The starting design is a nanobody directed against KefG, the ancillary protein of a glutathione-regulated potassium-efflux system in Escherichia coli. It sits across a patch of helix and strand, with CDR2 supplying much of the interface.

KefG sequence: MMSQPAKVLLLYAHPESQDSVANRVLLKPATQLSNVTVHDLYAHYPDFFIDIPREQALLREHEVIVFQHPLYTYSCPALLKEWLDRVLSRGFASGPGGNQLAGKYWRSVITTGEPESAYRYDALNRYPMSDVLRPFELAAGMCRMHWLSPIIIYWARRQSAQELASHARAYGDWLANPLSPGGR

Starting nanobody sequence: DVQLVESGGGLVQPGGSLRLSCAASGFTFSTGLMGWFRQAPGKEREFIGAIFWSLDLTYYADSEQGRFTISRDNSKNTLYLQMNSLRPEDTAVYYCAKGTRNTLATFKKGSDLYWGQGTLVTVSS

Computed backbone of the complex, before any changes:
Amino acid sequence: MMSQPAKVLLLYAHPESQDSVANRVLLKPATQLSNVTVHDLYAHYPDFFIDIPREQALLREHEVIVFQHPLYTYSCPALLKEWLDRVLSRGFASGPGGNQLAGKYWRSVITTGEPESAYRYDALNRYPMSDVLRPFELAAGMCRMHWLSPIIIYWARRQSAQELASHARAYGDWLANPLSPGGR
Amino acid sequence: DVQLVESGGGLVQPGGSLRLSCAASGFTFSTGLMGWFRQAPGKEREFIGAIFWSLDLTYYADSEQGRFTISRDNSKNTLYLQMNSLRPEDTAVYYCAKGTRNTLATFKKGSDLYWGQGTLVTVSS
Repeated sequence: MMSQPAKVLLLYAHPESQDSVANRVLLKPATQLSNVTVHDLYAHYPDFFIDIPREQALLREHEVIVFQHPLYTYSCPALLKEWLDRVLSRGFASGPGGNQLAGKYWRSVITTGEPESAYRYDALNRYPMSDVLRPFELAAGMCRMHWLSPIIIYWARRQSAQELASHARAYGDWLANPLSPGGR
Repeated sequence: DVQLVESGGGLVQPGGSLRLSCAASGFTFSTGLMGWFRQAPGKEREFIGAIFWSLDLTYYADSEQGRFTISRDNSKNTLYLQMNSLRPEDTAVYYCAKGTRNTLATFKKGSDLYWGQGTLVTVSS
């Protein structure tokens, strides 16, 4: 009987969290949901000394893993990369016996400093956002996770309060029941 | 060992103000929820509000009418409750609580929290 929404682990990685209005607005509804565990990586590991067994235990307890971060250098903040390299280890996430994440869901939630139009073959960044995020899609595949379409907040600092509130409402609605037929 | 020590309680007249403090020690407070509950004589403990510490995001009980404000001071590992326009029905023992892995819902229920010993607030003319 599927009477409870899927449990969500929201990994938030922002080295300067106080400077990100968009990410904080998105996090407000997330912290209100009973099925969502918000895990602020930079707050928890400011020294980059990651407790790998603890992080792996958190992953095992949740069905949907959300990676919320700014797009830094066409990728993610350094601590999230460290987390990915250390926590998604052979024998846990991949390799022999490494099936602990198989069948779980991966969704990236990314803020950018540039408009969507900057991510085209004939634009500044020369590639669409889907190409930029390919390494994360490959990581999800390595873990045998289902890759959900990323949520991208383009040009986050130029979003109006009304636009950010709309994004936050949609994000919260999805987080509340992320595996419903309309939410995949 | 996690320790939470409330202070700032006392006797105050209706319409007055009071600021409660909760000094915390024993582990980092950069993660999770911290907040306030109260228990009036003969009543069950009730949730007042909470803050997600690292994000500085605050939440208040649905019954809250905007008279109370939660804040924190990272440098002192201290949580505050500013109470304004106090009424006799606010008379209660006020408790500070800390959770590390709680959602807001489980925090409101008081599940797996660290608790202070409480500070008495009496609102009487």

All structures and effects described here are computed predictions, not measurements. Numbering is sequential along each chain, without an antibody scheme, and residues belong to the nanobody unless assigned to KefG or the target.

In CDR2, F52, L55, L57 and Y59 cover a surface formed by KefG Y12, L27, K28, T31, Q32 and V38. S54 hydrogen bonds to target D40, and the loop's backbone to target R24 and K28. CDR1 rests on target A43 and H44, while CDR3 meets target Q32 and S34 and forms a salt bridge from R101 to target E61. Each variant is built on, and compared with, the best design so far, called the working design.

S30I+L55D alters two loops. S30 lies against target A43 and hydrogen bonds to its backbone, while L55 contacts target Y12 and L27. Predicted affinity is much lower, and the nanobody cannot be placed reliably. A carboxylate in a hydrophobic site is a plausible cause, although removing the serine hydroxyl may also contribute.

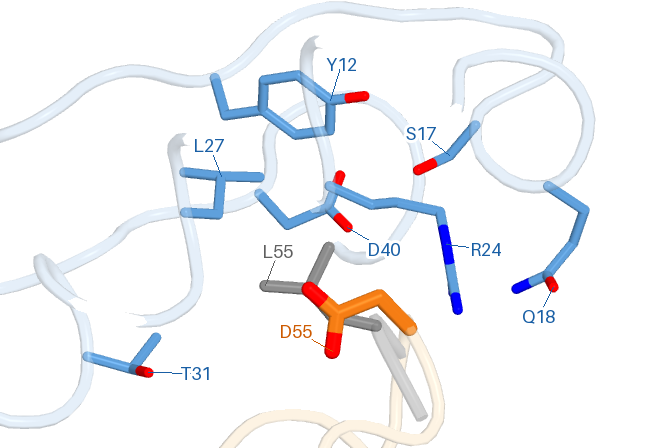
L55D overlaid on the working design's pose near KefG Y12, R24 and L27, with the old side chain gray, the new one orange and target residues blue. Only one of the repeated predictions is pictured each time, with dashes for its possible hydrogen bonds; only those that persist from model to model count as bonds in the text.

L55H changes only the leucine that lies against target Y12 and L27. Predicted binding is sharply reduced, with no dependable model of the complex. Histidine is flat and polar, and probably substitutes poorly for an aliphatic side chain here.

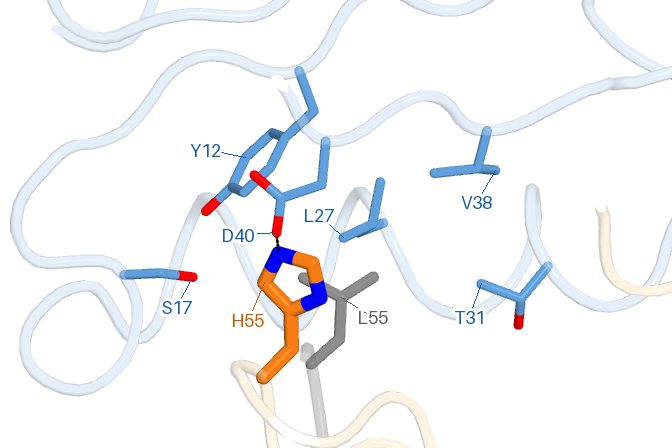
L55H beside KefG Y12, L27 and V38.

T31L+R101K replaces a threonine touching target A43 and H44, together with the arginine paired with target E61. Predicted affinity decreases greatly, and the binding mode becomes uncertain. Lysine keeps the charge but may not reproduce arginine's salt bridge in this setting. The effects of the two mutations cannot be separated.

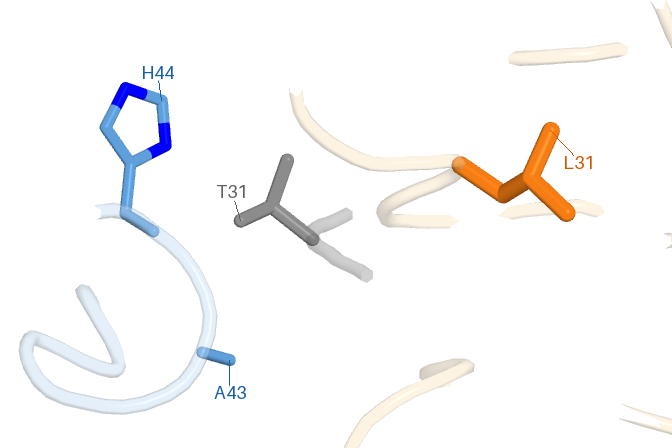
T31L overlaid on the working design's pose, next to KefG A43 and H44.

L55N puts an amide of roughly leucine's size where that residue meets target Y12 and L27. This is expected to reduce affinity severely, and no reliable pose emerges. Similar size appears insufficient, presumably because the amide must shed water to enter a largely nonpolar site.

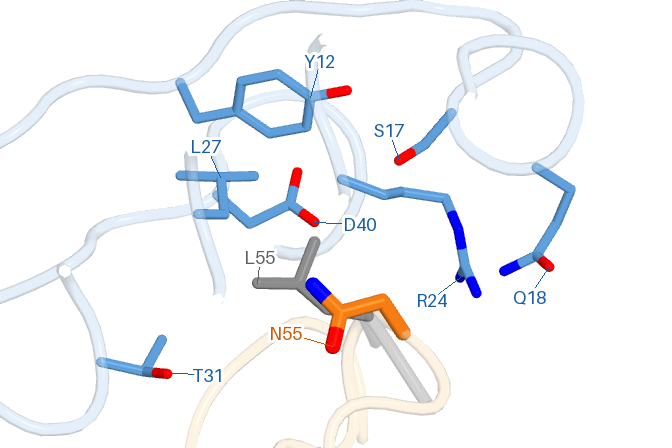
L55N superimposed on the working design's pose, near KefG Y12, R24 and L27.

L55I exchanges the same leucine, with its contacts to target Y12 and L27, for its isomer. Predicted affinity is far lower, and the complex is poorly defined. Since hydrophobicity is preserved, shape seems to matter too. Branching at the beta carbon could spoil the fit or disturb the backbone hydrogen bond to target R24.

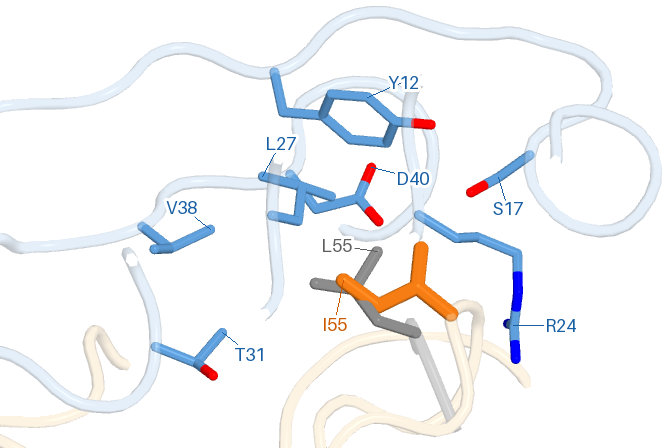
L55I with KefG Y12, R24 and L27.

L57W+Y59E changes two residues along a target helix. L57 contacts KefG L27 and K28, while Y59 lies over KefG K28, T31 and Q32 and hydrogen bonds to that threonine. Predicted binding is strongly reduced, leaving no trustworthy contacts to inspect. Tryptophan may be too bulky, or glutamate may fail to replace the broad face of the tyrosine ring, despite the nearby lysine.

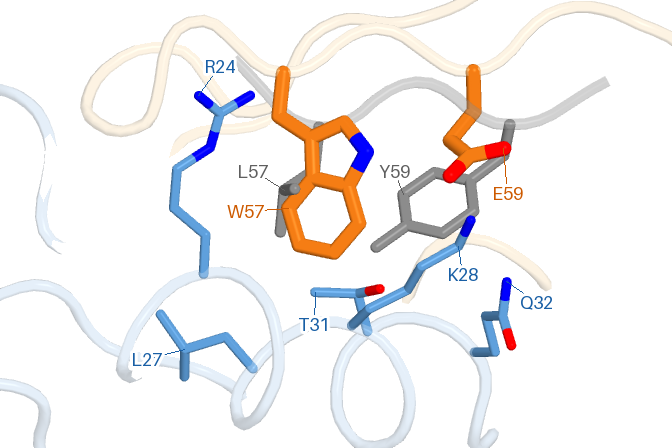
L57W+Y59E along KefG L27, K28, T31 and Q32.

A105L enlarges the CDR3 alanine that rests on target S34. A large decrease in predicted affinity follows, and the nanobody has no well-defined placement. The space that accommodates a methyl group probably cannot take a leucine.

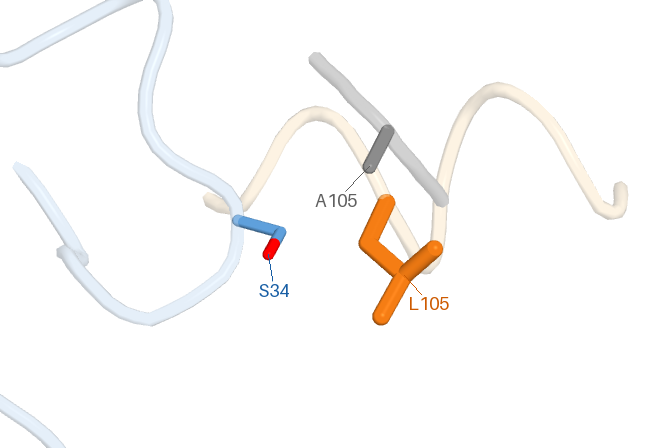
A105L next to KefG S34.

F29D+S30D+T31R introduces three charges into CDR1. F29 has no consistent target contact, S30 touches target A43, and T31 touches target A43 and H44. Predicted binding is essentially unchanged, so the starting sequence remains the working design. D30 contacts and hydrogen bonds to target H44, which D29 only grazes. R31 finds no regular partner, and the salt bridge from R101 to target E61 disappears. Gains and losses may cancel, and this stretch appears fairly tolerant of substitution.

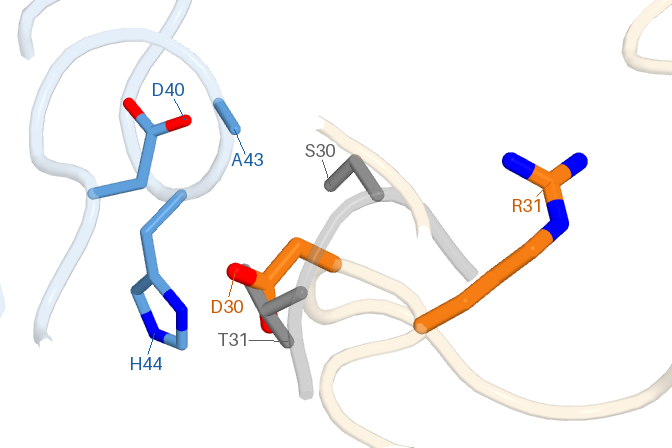
S30D and T31R near KefG D40, A43 and H44.

F52Y adds a hydroxyl to the ring that sits against target T31 and V38. Predicted affinity decreases steeply, and no convincing bound arrangement is found. The ring tip may have neither room for the oxygen nor a hydrogen-bonding partner for it.

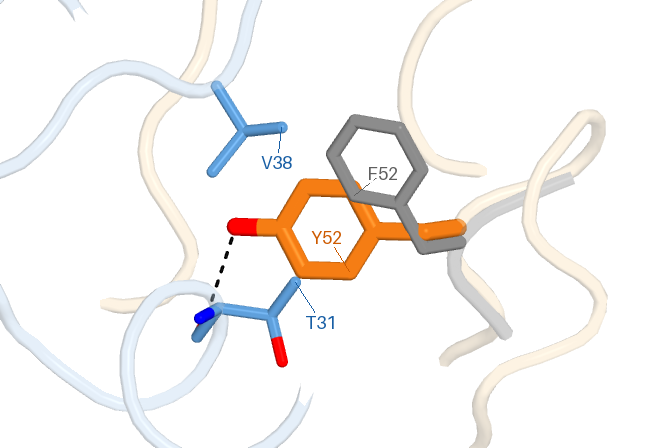
F52Y against KefG T31 and V38.

T28N+L104V changes a CDR1 threonine with no regular target contact and a CDR3 leucine that touches target Q32. Predicted affinity is higher, and this variant becomes the working design. V104 lies against target T31, and the two residues form a hydrogen bond between their backbones, while S30 no longer rests on target A43. The shorter valine may let the CDR3 main chain approach the helix, although a contribution from T28N cannot be excluded.

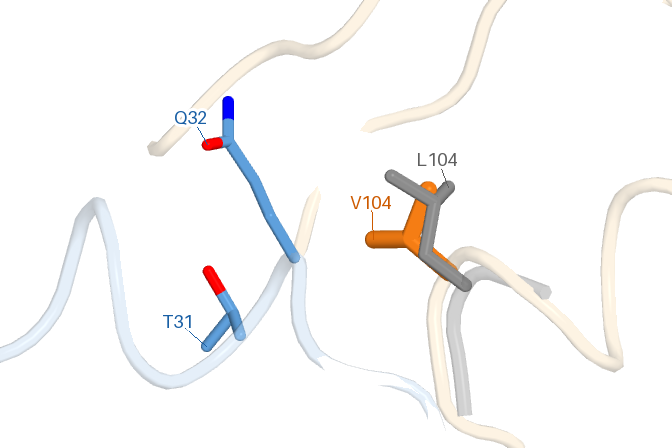
L104V beside KefG T31 and Q32.

F52V+Y59T+A105E replaces the phenylalanine on target T31 and V38, the tyrosine engaging target K28, T31 and Q32, and the alanine on target S34. The combination is expected to reduce affinity greatly, and its pose is unreliable. Two small side chains probably cannot cover the surface the rings occupied, and glutamate may crowd the alanine site. Any of these could be responsible.

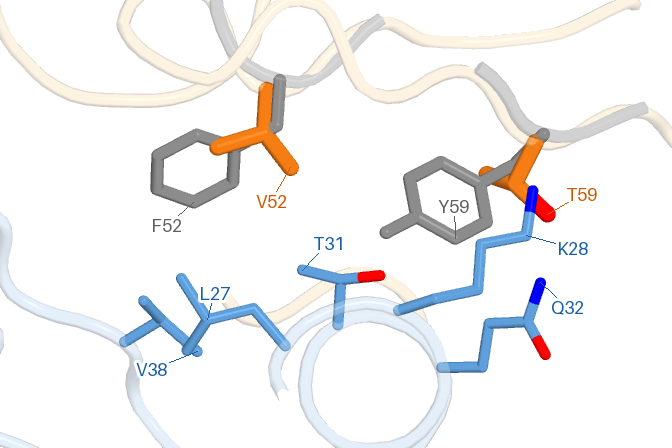
F52V and Y59T near KefG K28, T31, Q32 and V38.

S54D+R101S replaces the serine hydrogen bonded to target D40 and an arginine that, in the working design, now touches target L58 and lies near the positive charge of target R54. Predicted affinity is much lower, with no dependable placement. Repulsion between D54 and target D40 is a likely explanation, though this variant does not isolate it.

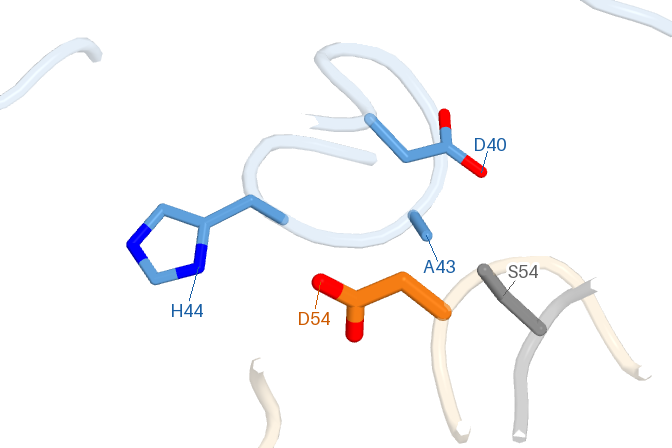
S54D with KefG D40, A43 and H44.

S30R+R101K changes a serine that no longer has a consistent contact, plus the same arginine beside target R54 and L58. Predicted binding is improved, and both mutations are carried forward. Neither R30 nor K101 makes a persistent contact with KefG. The benefit may come from easing repulsion with target R54, or from an indirect effect of R30. Unlike in T31L+R101K, the arginine being replaced has no salt bridge to lose.

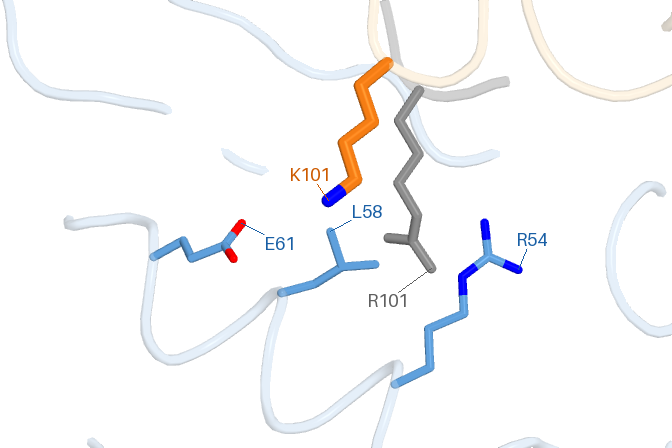
R101K near KefG R54, L58 and E61.

L33I alters a CDR1 leucine that makes no regular contact with the target. Predicted affinity increases, and the mutation joins the working design. I33 also lacks a direct partner, but N102 in CDR3 gains a hydrogen bond to the backbone of target V38. The effect is therefore probably indirect, with altered packing inside the nanobody adjusting the position of CDR3.

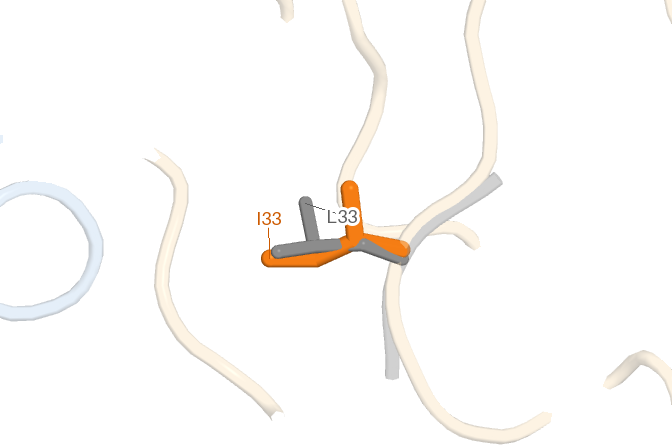
L33I in the nanobody, with no KefG residue near enough to be shown.

S54A+L57V+T103S trims three side chains. At this stage S54 hydrogen bonds to target D40 and, through its backbone, to target Q18. L57 contacts target R24, L27 and K28, and T103 contacts target L33 and S34. Predicted binding is greatly reduced, and the interface cannot be modelled with confidence. Loss of the hydroxyl at position 54 and thinner packing at the other two sites could each contribute.

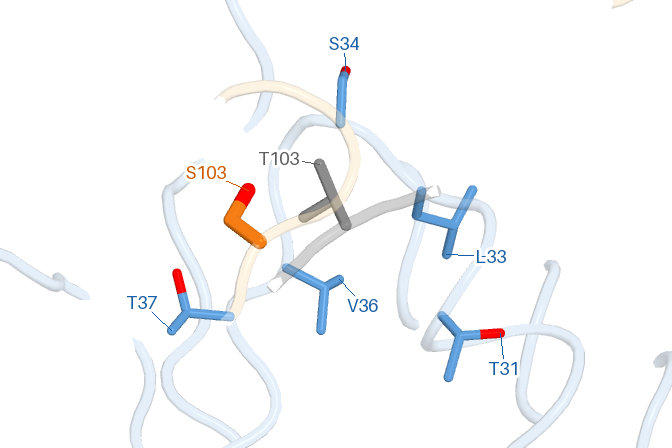
T103S beside KefG L33, S34 and V36.

L55D is now made alone, replacing the leucine that still contacts target Y12 and L27. Predicted affinity is far lower, and no reliable complex is obtained. Aspartate is thus sufficient for the loss in this background, consistent with a site that needs both the nonpolar character and the shape of leucine.

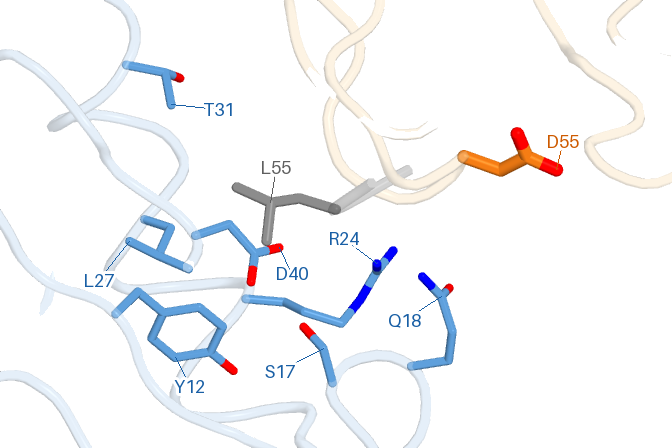
L55D placed on the working design's pose, near KefG Y12, R24 and L27.

F29V+T31L+G32Y changes three CDR1 residues, of which only T31 consistently touches the target, at KefG A43 and H44. The variant is expected to enhance affinity and becomes the working design. L31 keeps the same partners, while V29 and Y32 have no persistent ones. Leucine may cover the patch better, or its neighbors may reshape the loop, but the contacts do not settle the cause. T31L and R101K, strongly unfavorable as a pair in the starting design, now coexist, which suggests that their effects depend on the surrounding sequence.

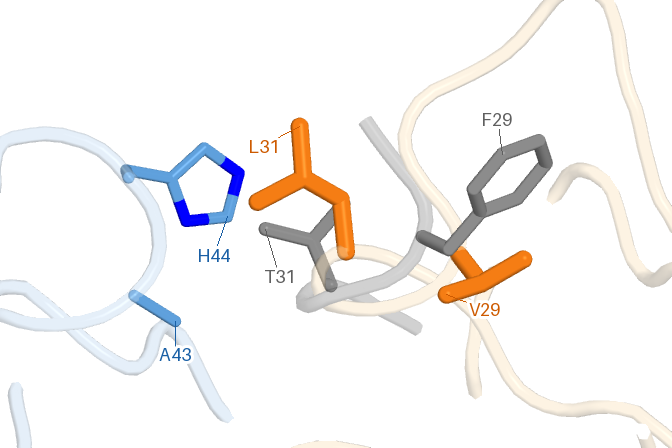
T31L and F29V with KefG A43 and H44.

D56W replaces a CDR2 aspartate whose backbone hydrogen bonds to target R24. Predicted affinity decreases, and the mutation is not kept. W56 preserves that bond and both touches and hydrogen bonds to target Q18, while L55 gains contact with target D40. These added contacts do not explain the loss. Removing a negative charge near the target arginine, or straining the loop, may outweigh them.

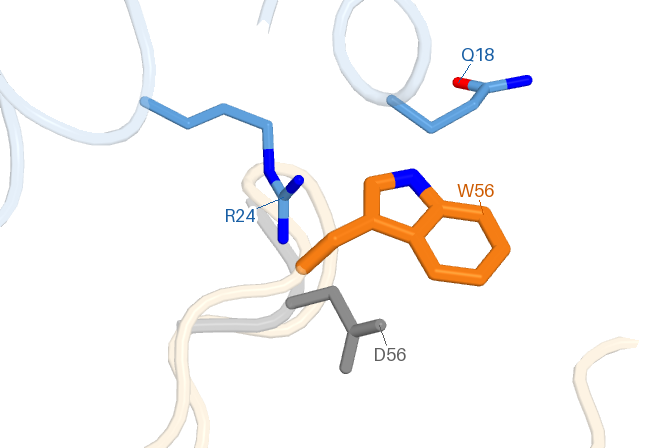
D56W near KefG Q18 and R24.

The best design overall carries T28N+F29V+S30R+T31L+G32Y+L33I+R101K+L104V. Its predicted affinity is much higher than that of the starting design, and its interface is modelled with confidence.

Final nanobody sequence: DVQLVESGGGLVQPGGSLRLSCAASGFNVRLYIMGWFRQAPGKEREFIGAIFWSLDLTYYADSEQGRFTISRDNSKNTLYLQMNSLRPEDTAVYYCAKGTKNTVATFKKGSDLYWGQGTLVTVSS

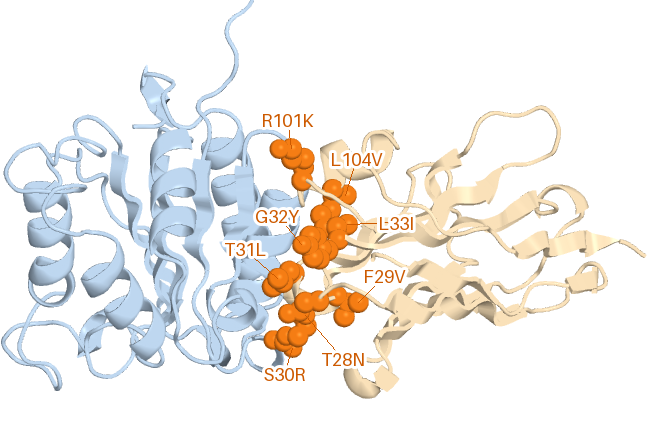
The final complex, with KefG pale blue, the nanobody pale orange and side chains that differ from the start as orange spheres.

Against this face of KefG, the predictions favor a binder whose interface is carried by an intact CDR2. They call for leucine at position 55 against target Y12 and L27, and phenylalanine at 52 against target T31 and V38. They also support a small hydrogen-bond donor at 54 facing target D40, with leucine at 57 and tyrosine at 59 along the target helix, although these three are changed only in combinations. Aspartate is preferred to tryptophan at 56, and backbone hydrogen bonds tie the loop to target Q18, R24 and K28.

Around that core, the favored design places leucine at 31 on target A43 and H44, valine at 104 with a backbone bond to target T31, and a small alanine at 105 on target S34. The predictions disfavor polar or beta-branched residues at 55, an added hydroxyl at 52, bulk at 105 and, more tentatively, like charges close to target D40 or R54. Gains in predicted affinity come from CDR1 and CDR3, often in variants whose changed residues have little direct contact with KefG, so the positioning of these loops appears to offer more room for improvement than the core does.